Client: The target is the RNA-binding protein KhpA from Actinomycetota.

Target sequence: MSEEDLASEDSANQQDPAGSGARPVQATAVLEHIARSLVETPDSVRVEVVDGPSHPRLNLYVAQGDMGRIIGKRGRMASAIRIVTRAAAARDGVEIDVEFVD

Starting binder: SEEELEELLEEFAEIKEDDPDNPKEAVVVLAKIIVALFEFLIEDAEEEDEEDKKEIKKVRKKLEKIKKESDPEEKQKLFRKYTNDFIKFANN

Folding the sequences together gives this model.
């Protein structure tokens, strides 16, 4: 949709640098803590915030072999993680996507 | 409940990041957030009409044991003890 007020959002660098462009700070912290609790190599857990077309995306990186713990069969664990992480993002005032980067 | 999750996330937001002088508060809130995670995992399995209701009861008992523990160090020990059981449950 090209109706996202891109011109207003292009001034968003003026709107966002001070923080009115909501940042998923708590969502990032929550996702990171959850992942570190579930994996075998907590020190390899990283969360990267990437701007997306509509809202930010949290990219979760884990050590090789740990992604199965994060996703689970049929994505059950991933679904639970998304629910909790999005609840934290709502408190940040931002809508987010979570991507489990393999 | 989801109301409990919102309260936990508000409490988590109030914790000073990287505060080594208050590790028990962070551990308690993180443990409760993980409890909420495991509750959603179990609820999802119950809604999917899982044929292995015996396994669901086993993991729910473990979750309740963690929830009832008030000592942060013991709660953390229980999480460590049972986390692999929840992961195995999620992978079934």
């Amino acid at each position: 949709m090209s109706e996202e007020d891109l011109a207003s959002e292009d001034s968003a660098n003026q709107q966002d640098p001070a923080g009115s462009g909501a940042r998923p700070v708590q969502a990032t912290a929550v996702l990171e803590h959850i992942a570190r609790s579930l994996v075998e190599t907590p020190d390899s857990v990283r969360v990267e915030v990437v701007d997306g077309p509509s809202h930010p995306r949290l990219n979760l990186y884990v050590a090789q072999g740990d992604m199965g713990r994060i996703i689970g069969k049929r994505g059950r664990m991933a679904s639970a993680i998304r629910i909790v992480t999005r609840a934290a993002a709502a408190r940040d005032g931002v809508e987010i996507d979570v991507e489990f980067v393999d | 409940s989801e109301e409990e999750l919102e309260e936990l996330l508000e409490e988590f937001a109030e914790i000073k990041e990287d505060d080594p002088d208050n590790p028990k508060e962070a551990v308690v809130v993180l443990a409760k957030i993980i409890v909420a995670l495991f509750e959603f995992l179990i609820e999802d399995a119950e809604e999917e009409d899982e044929e292995d209701k015996k396994e669901i009861k086993k993991v729910r008992k473990k979750l309740e044991k963690i929830k009832k523990e008030s000592d942060p160090e013991e709660k953390q020990k229980l999480f460590r003890k049972y986390t692999n059981d929840f992961i195995k449950f999620a992978n079934n």

Consultant: None of these binders has been made or tested, so all structures and binding effects are predictions.

Client: What does p.Leu5Ile do to the starting binder?

Consultant: Leu5, in the binder's first helix, rests against target Val84 and Ala87. The mutant is expected to be an equally good binder, so the starting design remains the current lead. Isoleucine keeps the contact with Val84 and loses Ala87, which suggests some tolerance here.

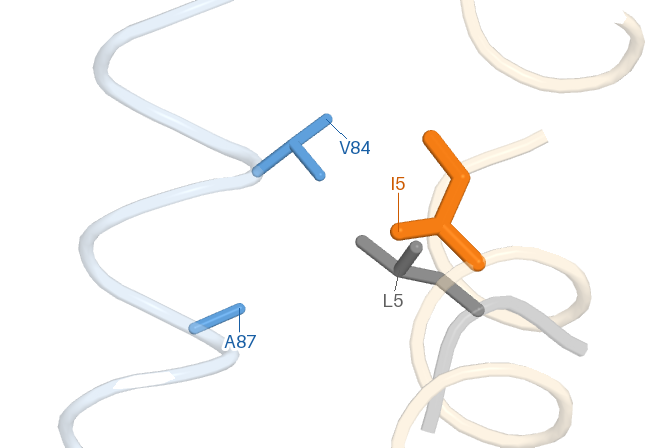
The p.Leu5Ile edit beside target Val84 and Ala87, with the old side chain gray, the new one orange and target residues blue. Here and below, any dashes link polar atoms that lie close in one sampled model; the description keeps to bonds found in a majority of the models.

Client: And p.Phe38Gln?

Consultant: Phe38, in the binder's second helix, lies against target Leu38. A far weaker binder is expected, and the edit is dropped. There is no reliable placement on the target from which to read new contacts. A polar amide is probably a poor substitute for a ring covering hydrophobic surface.

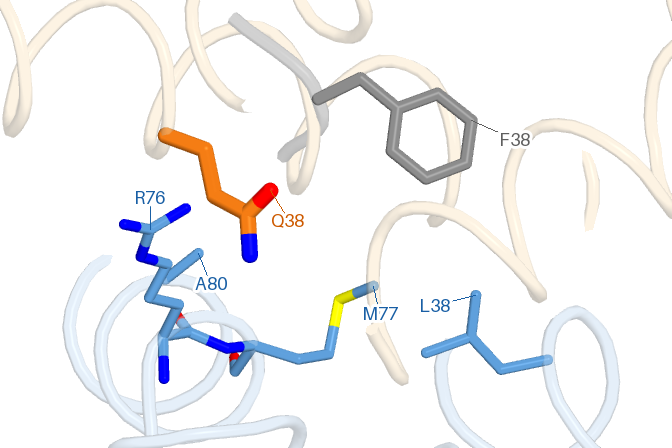
The p.Phe38Gln mutant overlaid on the earlier pose, with target Leu38, Arg76, Met77 and Ala80.

Client: What about removing a charge with p.Glu50Gln?

Consultant: Glu50 sits in a binder loop and only grazes target Arg74 and Arg76. Expected binding is about the same, so the edit is not kept. Gln50 finds no lasting partner, while binder Asp44 gains a salt bridge to Arg76 and binder Asn92 a backbone hydrogen bond to Arg74. The loop charge seems dispensable in this design.

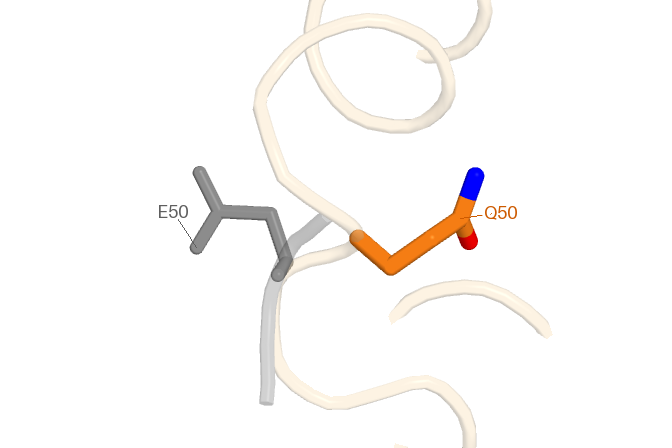
The p.Glu50Gln site, with the old binder overlaid on the new pose and no target residue near enough to draw.

Client: How does p.Phe40Trp fare?

Consultant: Phe40, in the binder's second helix, covers target Ile83 and Val84. This mutant is expected to be a comparable binder, and the current lead stands. Tryptophan meets target Ala80 and Ile83, and backbone hydrogen bonds to target Gln26 and His33 appear elsewhere, but binder Leu37 loses target Ile81. The gains and losses may cancel.

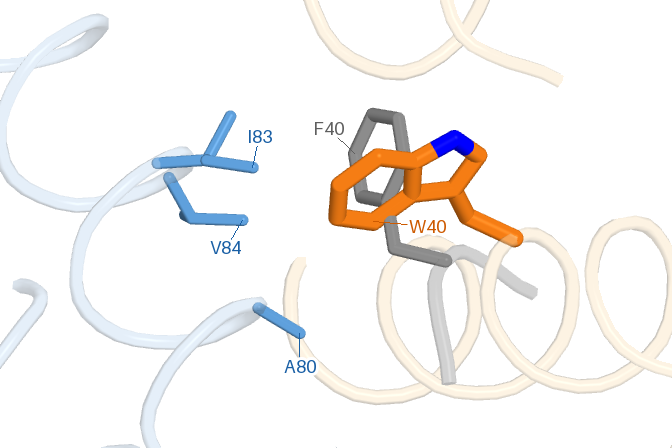
The p.Phe40Trp edit with target Ala80, Ile83 and Val84.

Client: And p.Phe40Leu, at the same position?

Consultant: This replaces the same ring over target Ile83 and Val84. The mutant is expected to be a stronger binder and becomes the current lead. Leucine touches only Ile83, but binder Ile33 now reaches target Val30, and binder Asp44 and Asn92 bond to target Arg76 and Arg74, respectively. A smaller hydrophobic residue may let the helix settle better. Those two polar bonds also appear with p.Glu50Gln, so they are unlikely to explain the gain alone.

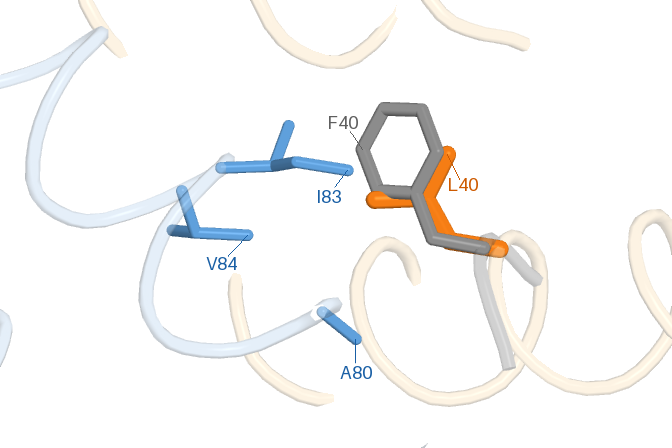
The p.Phe40Leu edit with target Ala80, Ile83 and Val84.

Client: What happens with p.Ala31Leu/p.Ile87Phe?

Consultant: Ala31, in the binder's second helix, brushes target His33, and Ile87, in its fourth, leans on target Arg69. The pair is expected to make a much weaker binder and is discarded. Both new residues keep those partners, but the binder shifts, gaining some contacts while its Leu9, Ile33 and Ile34 each lose one. Added bulk may disturb the fit, though neither edit can be singled out.

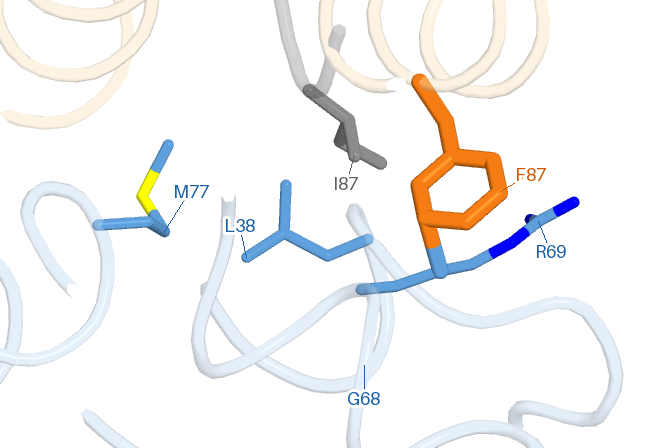
The p.Ile87Phe edit with target Leu38, Gly68, Arg69 and Met77.

Client: What does p.Glu48Asp change?

Consultant: Binder Glu48, in a loop, forms a salt bridge with target Arg76. The mutant is expected to be neither a stronger nor a weaker binder, so glutamate stays. Aspartate pairs with both target Arg74 and Arg76. Either acid appears to suit this basic patch.

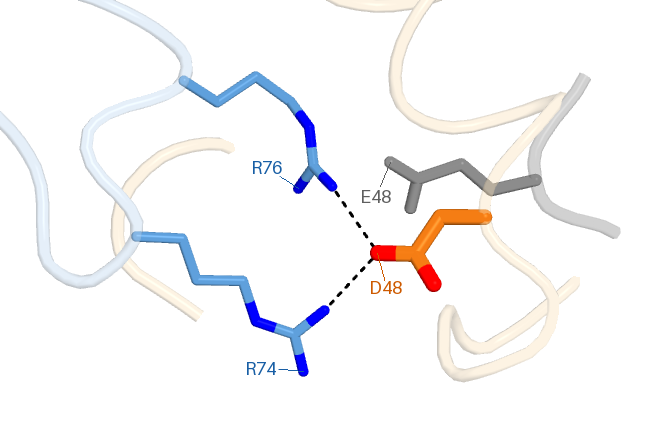
The p.Glu48Asp edit with target Arg74 and Arg76.

Client: How about p.Ala13Val?

Consultant: Ala13, in the binder's first helix, makes only glancing contact with target Gln26. Predicted binding hardly moves, and alanine is retained. Valine reaches target Gln26 and Arg91, and binder Glu10 gains a salt bridge to Arg91, but binder Ile33 loses target Val30, possibly offsetting any benefit.

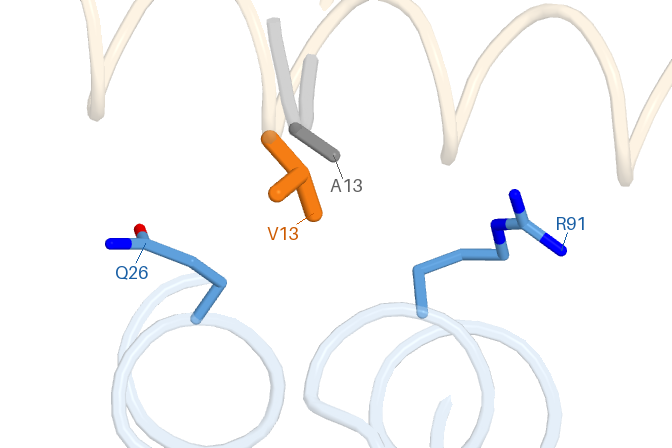
The p.Ala13Val edit with target Gln26 and Arg91.

Client: And p.Ala13Ile?

Consultant: The starting point is again alanine just brushing target Gln26. This time a weaker binder is expected, so the current lead holds. The contacts gained and lost match those with valine and do not explain the difference. Perhaps the extra carbon exceeds the space available.

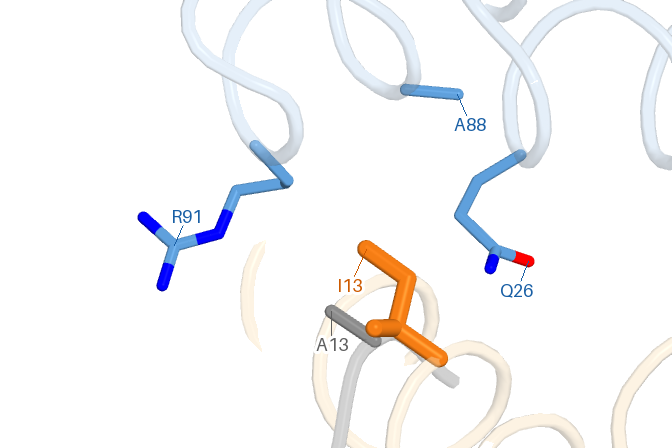
The p.Ala13Ile edit with target Gln26, Ala88 and Arg91.

Client: What is the prediction for p.Val28Ser?

Consultant: Val28, in the binder's second helix, has no consistent partner on the target. The mutant is expected to be a binder of similar strength and is set aside. Serine has no partner either, which probably explains the indifference.

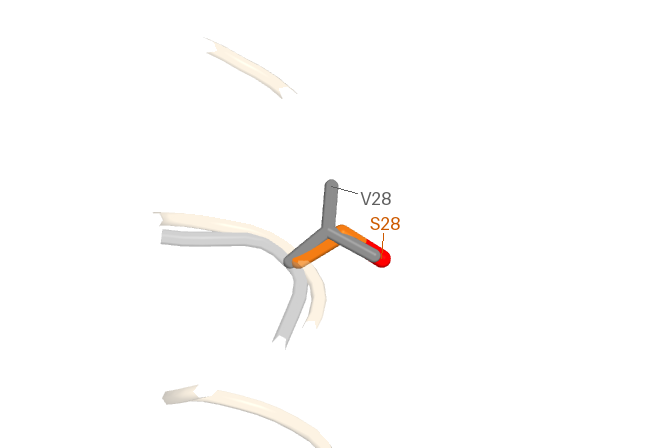
The p.Val28Ser site, with no target residue close enough to show.

Client: And for p.Leu30Val?

Consultant: Leu30, in the binder's second helix, contacts target Val30 and His33. A stronger binder is expected, and the edit joins p.Phe40Leu in the current lead. The new valine keeps His33. Binder Phe12, Ala13 and Leu37 gain contacts with target His33, Gln26 and Ile34, respectively, while binder Ile33, Ile34 and Leu41 each lose one. The shorter side chain may let the first helix draw closer to the target.

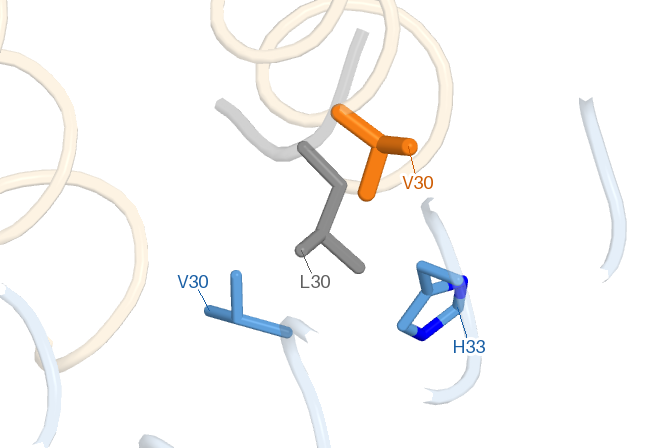
The binder's p.Leu30Val edit with target Val30 and His33.

Client: What comes of p.Glu10Leu/p.Thr83Ser?

Consultant: Glu10, in the binder's first helix, lies along target Arg91, and Thr83, in its fourth, skims target Ser37. This mutant is expected to be a far weaker binder, and both edits are dropped. Leu10 still meets Arg91, Ser83 has no stable contact, and binder Glu50 loses a salt bridge to target Arg74, although the second helix gains hydrophobic contacts. These changes do not clearly explain so large a fall or show which edit causes it.

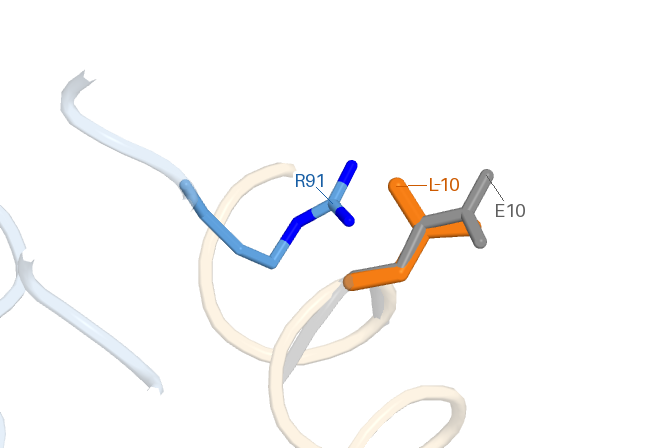
The p.Glu10Leu edit with target Arg91.

Client: What about p.Ile33Tyr/p.Leu37Met?

Consultant: Both sit in the binder's second helix. Ile33 lightly touches target Ile34 and Val84, while Leu37 nestles among target Ile34, Ala80, Ile81 and Val84. A much weaker binder is expected, so neither edit is kept. Tyrosine spreads across target Val30, Val84, Ala87 and Ala88, and methionine trades target Ile81 for Met77. Meanwhile binder Leu5, Leu9 and Glu10 lose contacts. The ring may compete with the first helix for the same surface, but the methionine could also be responsible.

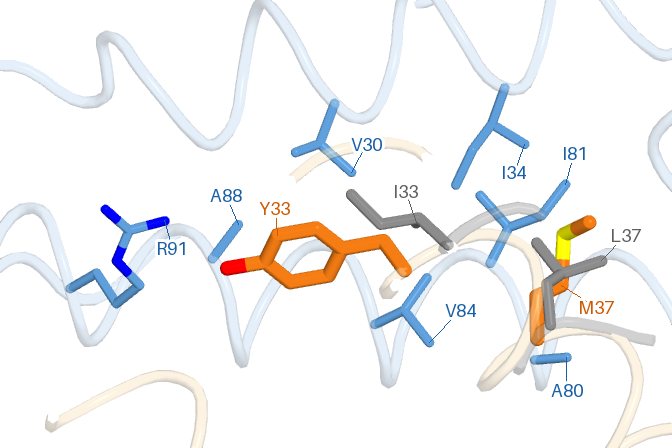
The p.Ile33Tyr/p.Leu37Met edits with target Val30, Ile34, Ala80, Ile81, Val84, Ala88 and Arg91.

Client: And reversing two charges with p.Glu10Lys/p.Glu64Lys?

Consultant: Binder Glu10 rests on target Arg91, whereas Glu64, in the binder's third helix, has no regular target contact. The result is expected to be a stronger binder, and both edits enter the current lead. Lys10 still lies against Arg91, and Lys64 has no target partner. Binder Ile33 gains target Ile34, and binder Leu37 and Phe38 gain target Met77, though Leu37 loses target Ile34 and Val84. Lysine beside arginine offers no charge attraction, so the benefit may be indirect, perhaps through easing repulsion within this acidic binder. Neither edit can take the credit alone.

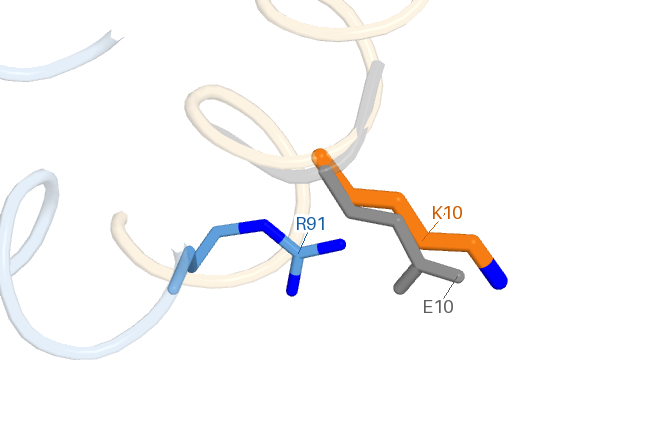
The p.Glu10Lys edit with target Arg91.

Client: How does p.Ala45Met/p.Phe79Lys compare?

Consultant: Ala45, in the binder's second helix, touches target Arg76, while Phe79, in its fourth, makes no persistent contact. The mutant is expected to be about as strong a binder as the current lead and is not adopted. Methionine stays on Arg76, and lysine forms a hydrogen bond to target Ser37. Binder Asn84 and Asn91 also gain hydrogen bonds, but binder Ala90 loses its backbone bond to target Lys73. The new polar bonds may do little more than replace bonds to water.

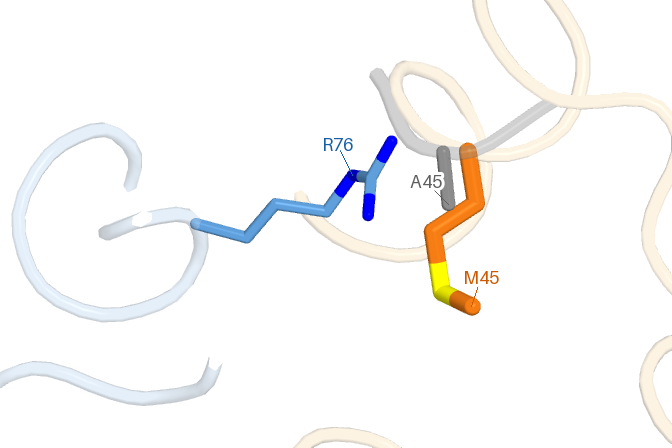
The p.Ala45Met edit with target Arg76.

Client: What does p.Ile34Leu/p.Asn84Asp do?

Consultant: Ile34, in the binder's second helix, sits against target Ile34 and Ser37, and Asn84, in its fourth, has no firm contact in the current lead. Together the edits are expected to give a far weaker binder, and they are left out. Leucine keeps the same partners and aspartate forms a salt bridge with target Arg69. Despite other gains, binder Leu37, Ala45 and Ala90 lose their links to target Met77, Arg76 and Lys73, respectively. Either edit might strain the surrounding fit.

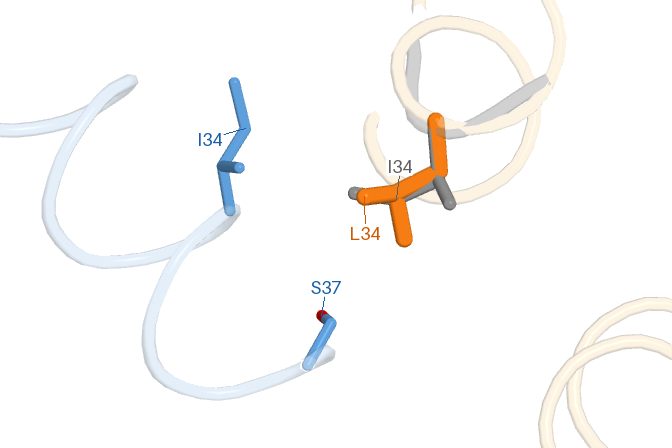
The binder's p.Ile34Leu edit with target Ile34 and Ser37.

Client: Which design is best overall?

Consultant: It is the one carrying p.Glu10Lys/p.Leu30Val/p.Phe40Leu/p.Glu64Lys. It is expected to be a far stronger binder than the starting design, and its interface is predicted with confidence.

Final binder: SEEELEELLKEFAEIKEDDPDNPKEAVVVVAKIIVALFELLIEDAEEEDEEDKKEIKKVRKKLKKIKKESDPEEKQKLFRKYTNDFIKFANN

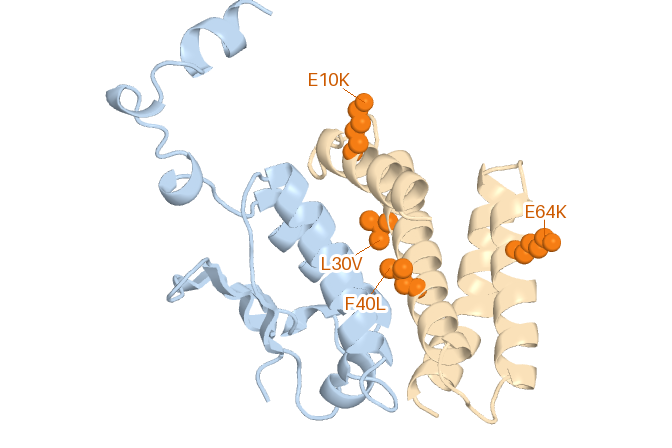
The final complex, with the target pale blue, the binder pale orange and side chains that differ from the start as orange spheres.

Client: So what does this target want from a binder?

Consultant: The predictions favor a hydrophobic face on the binder's second helix, where Ile33, Ile34, Leu37, Phe38 and Leu41 cover target Ile34, Leu38, Met77, Ala80 and Ile81. Binder Leu5, Leu9, Phe12 and Ile87 extend that surface. Modest side chains are preferred at two binder positions: valine at 30, against target His33, and leucine at 40, against target Ile83. At the edge, binder Asp44, Glu48 and Glu50 supply acids for target Arg74 and Arg76, and the backbone near the binder's end bonds to target Lys73. Lysines at binder positions 10 and 64 are favored as a pair.

The predictions argue against polar glutamine at binder position 38 and isoleucine at 13. They also disfavor the paired edits at 31 and 87, 10 and 83, 33 and 37, and 34 and 84, without isolating a culprit. Extra bulk or a new salt bridge is best avoided when it comes at the expense of the existing hydrophobic fit.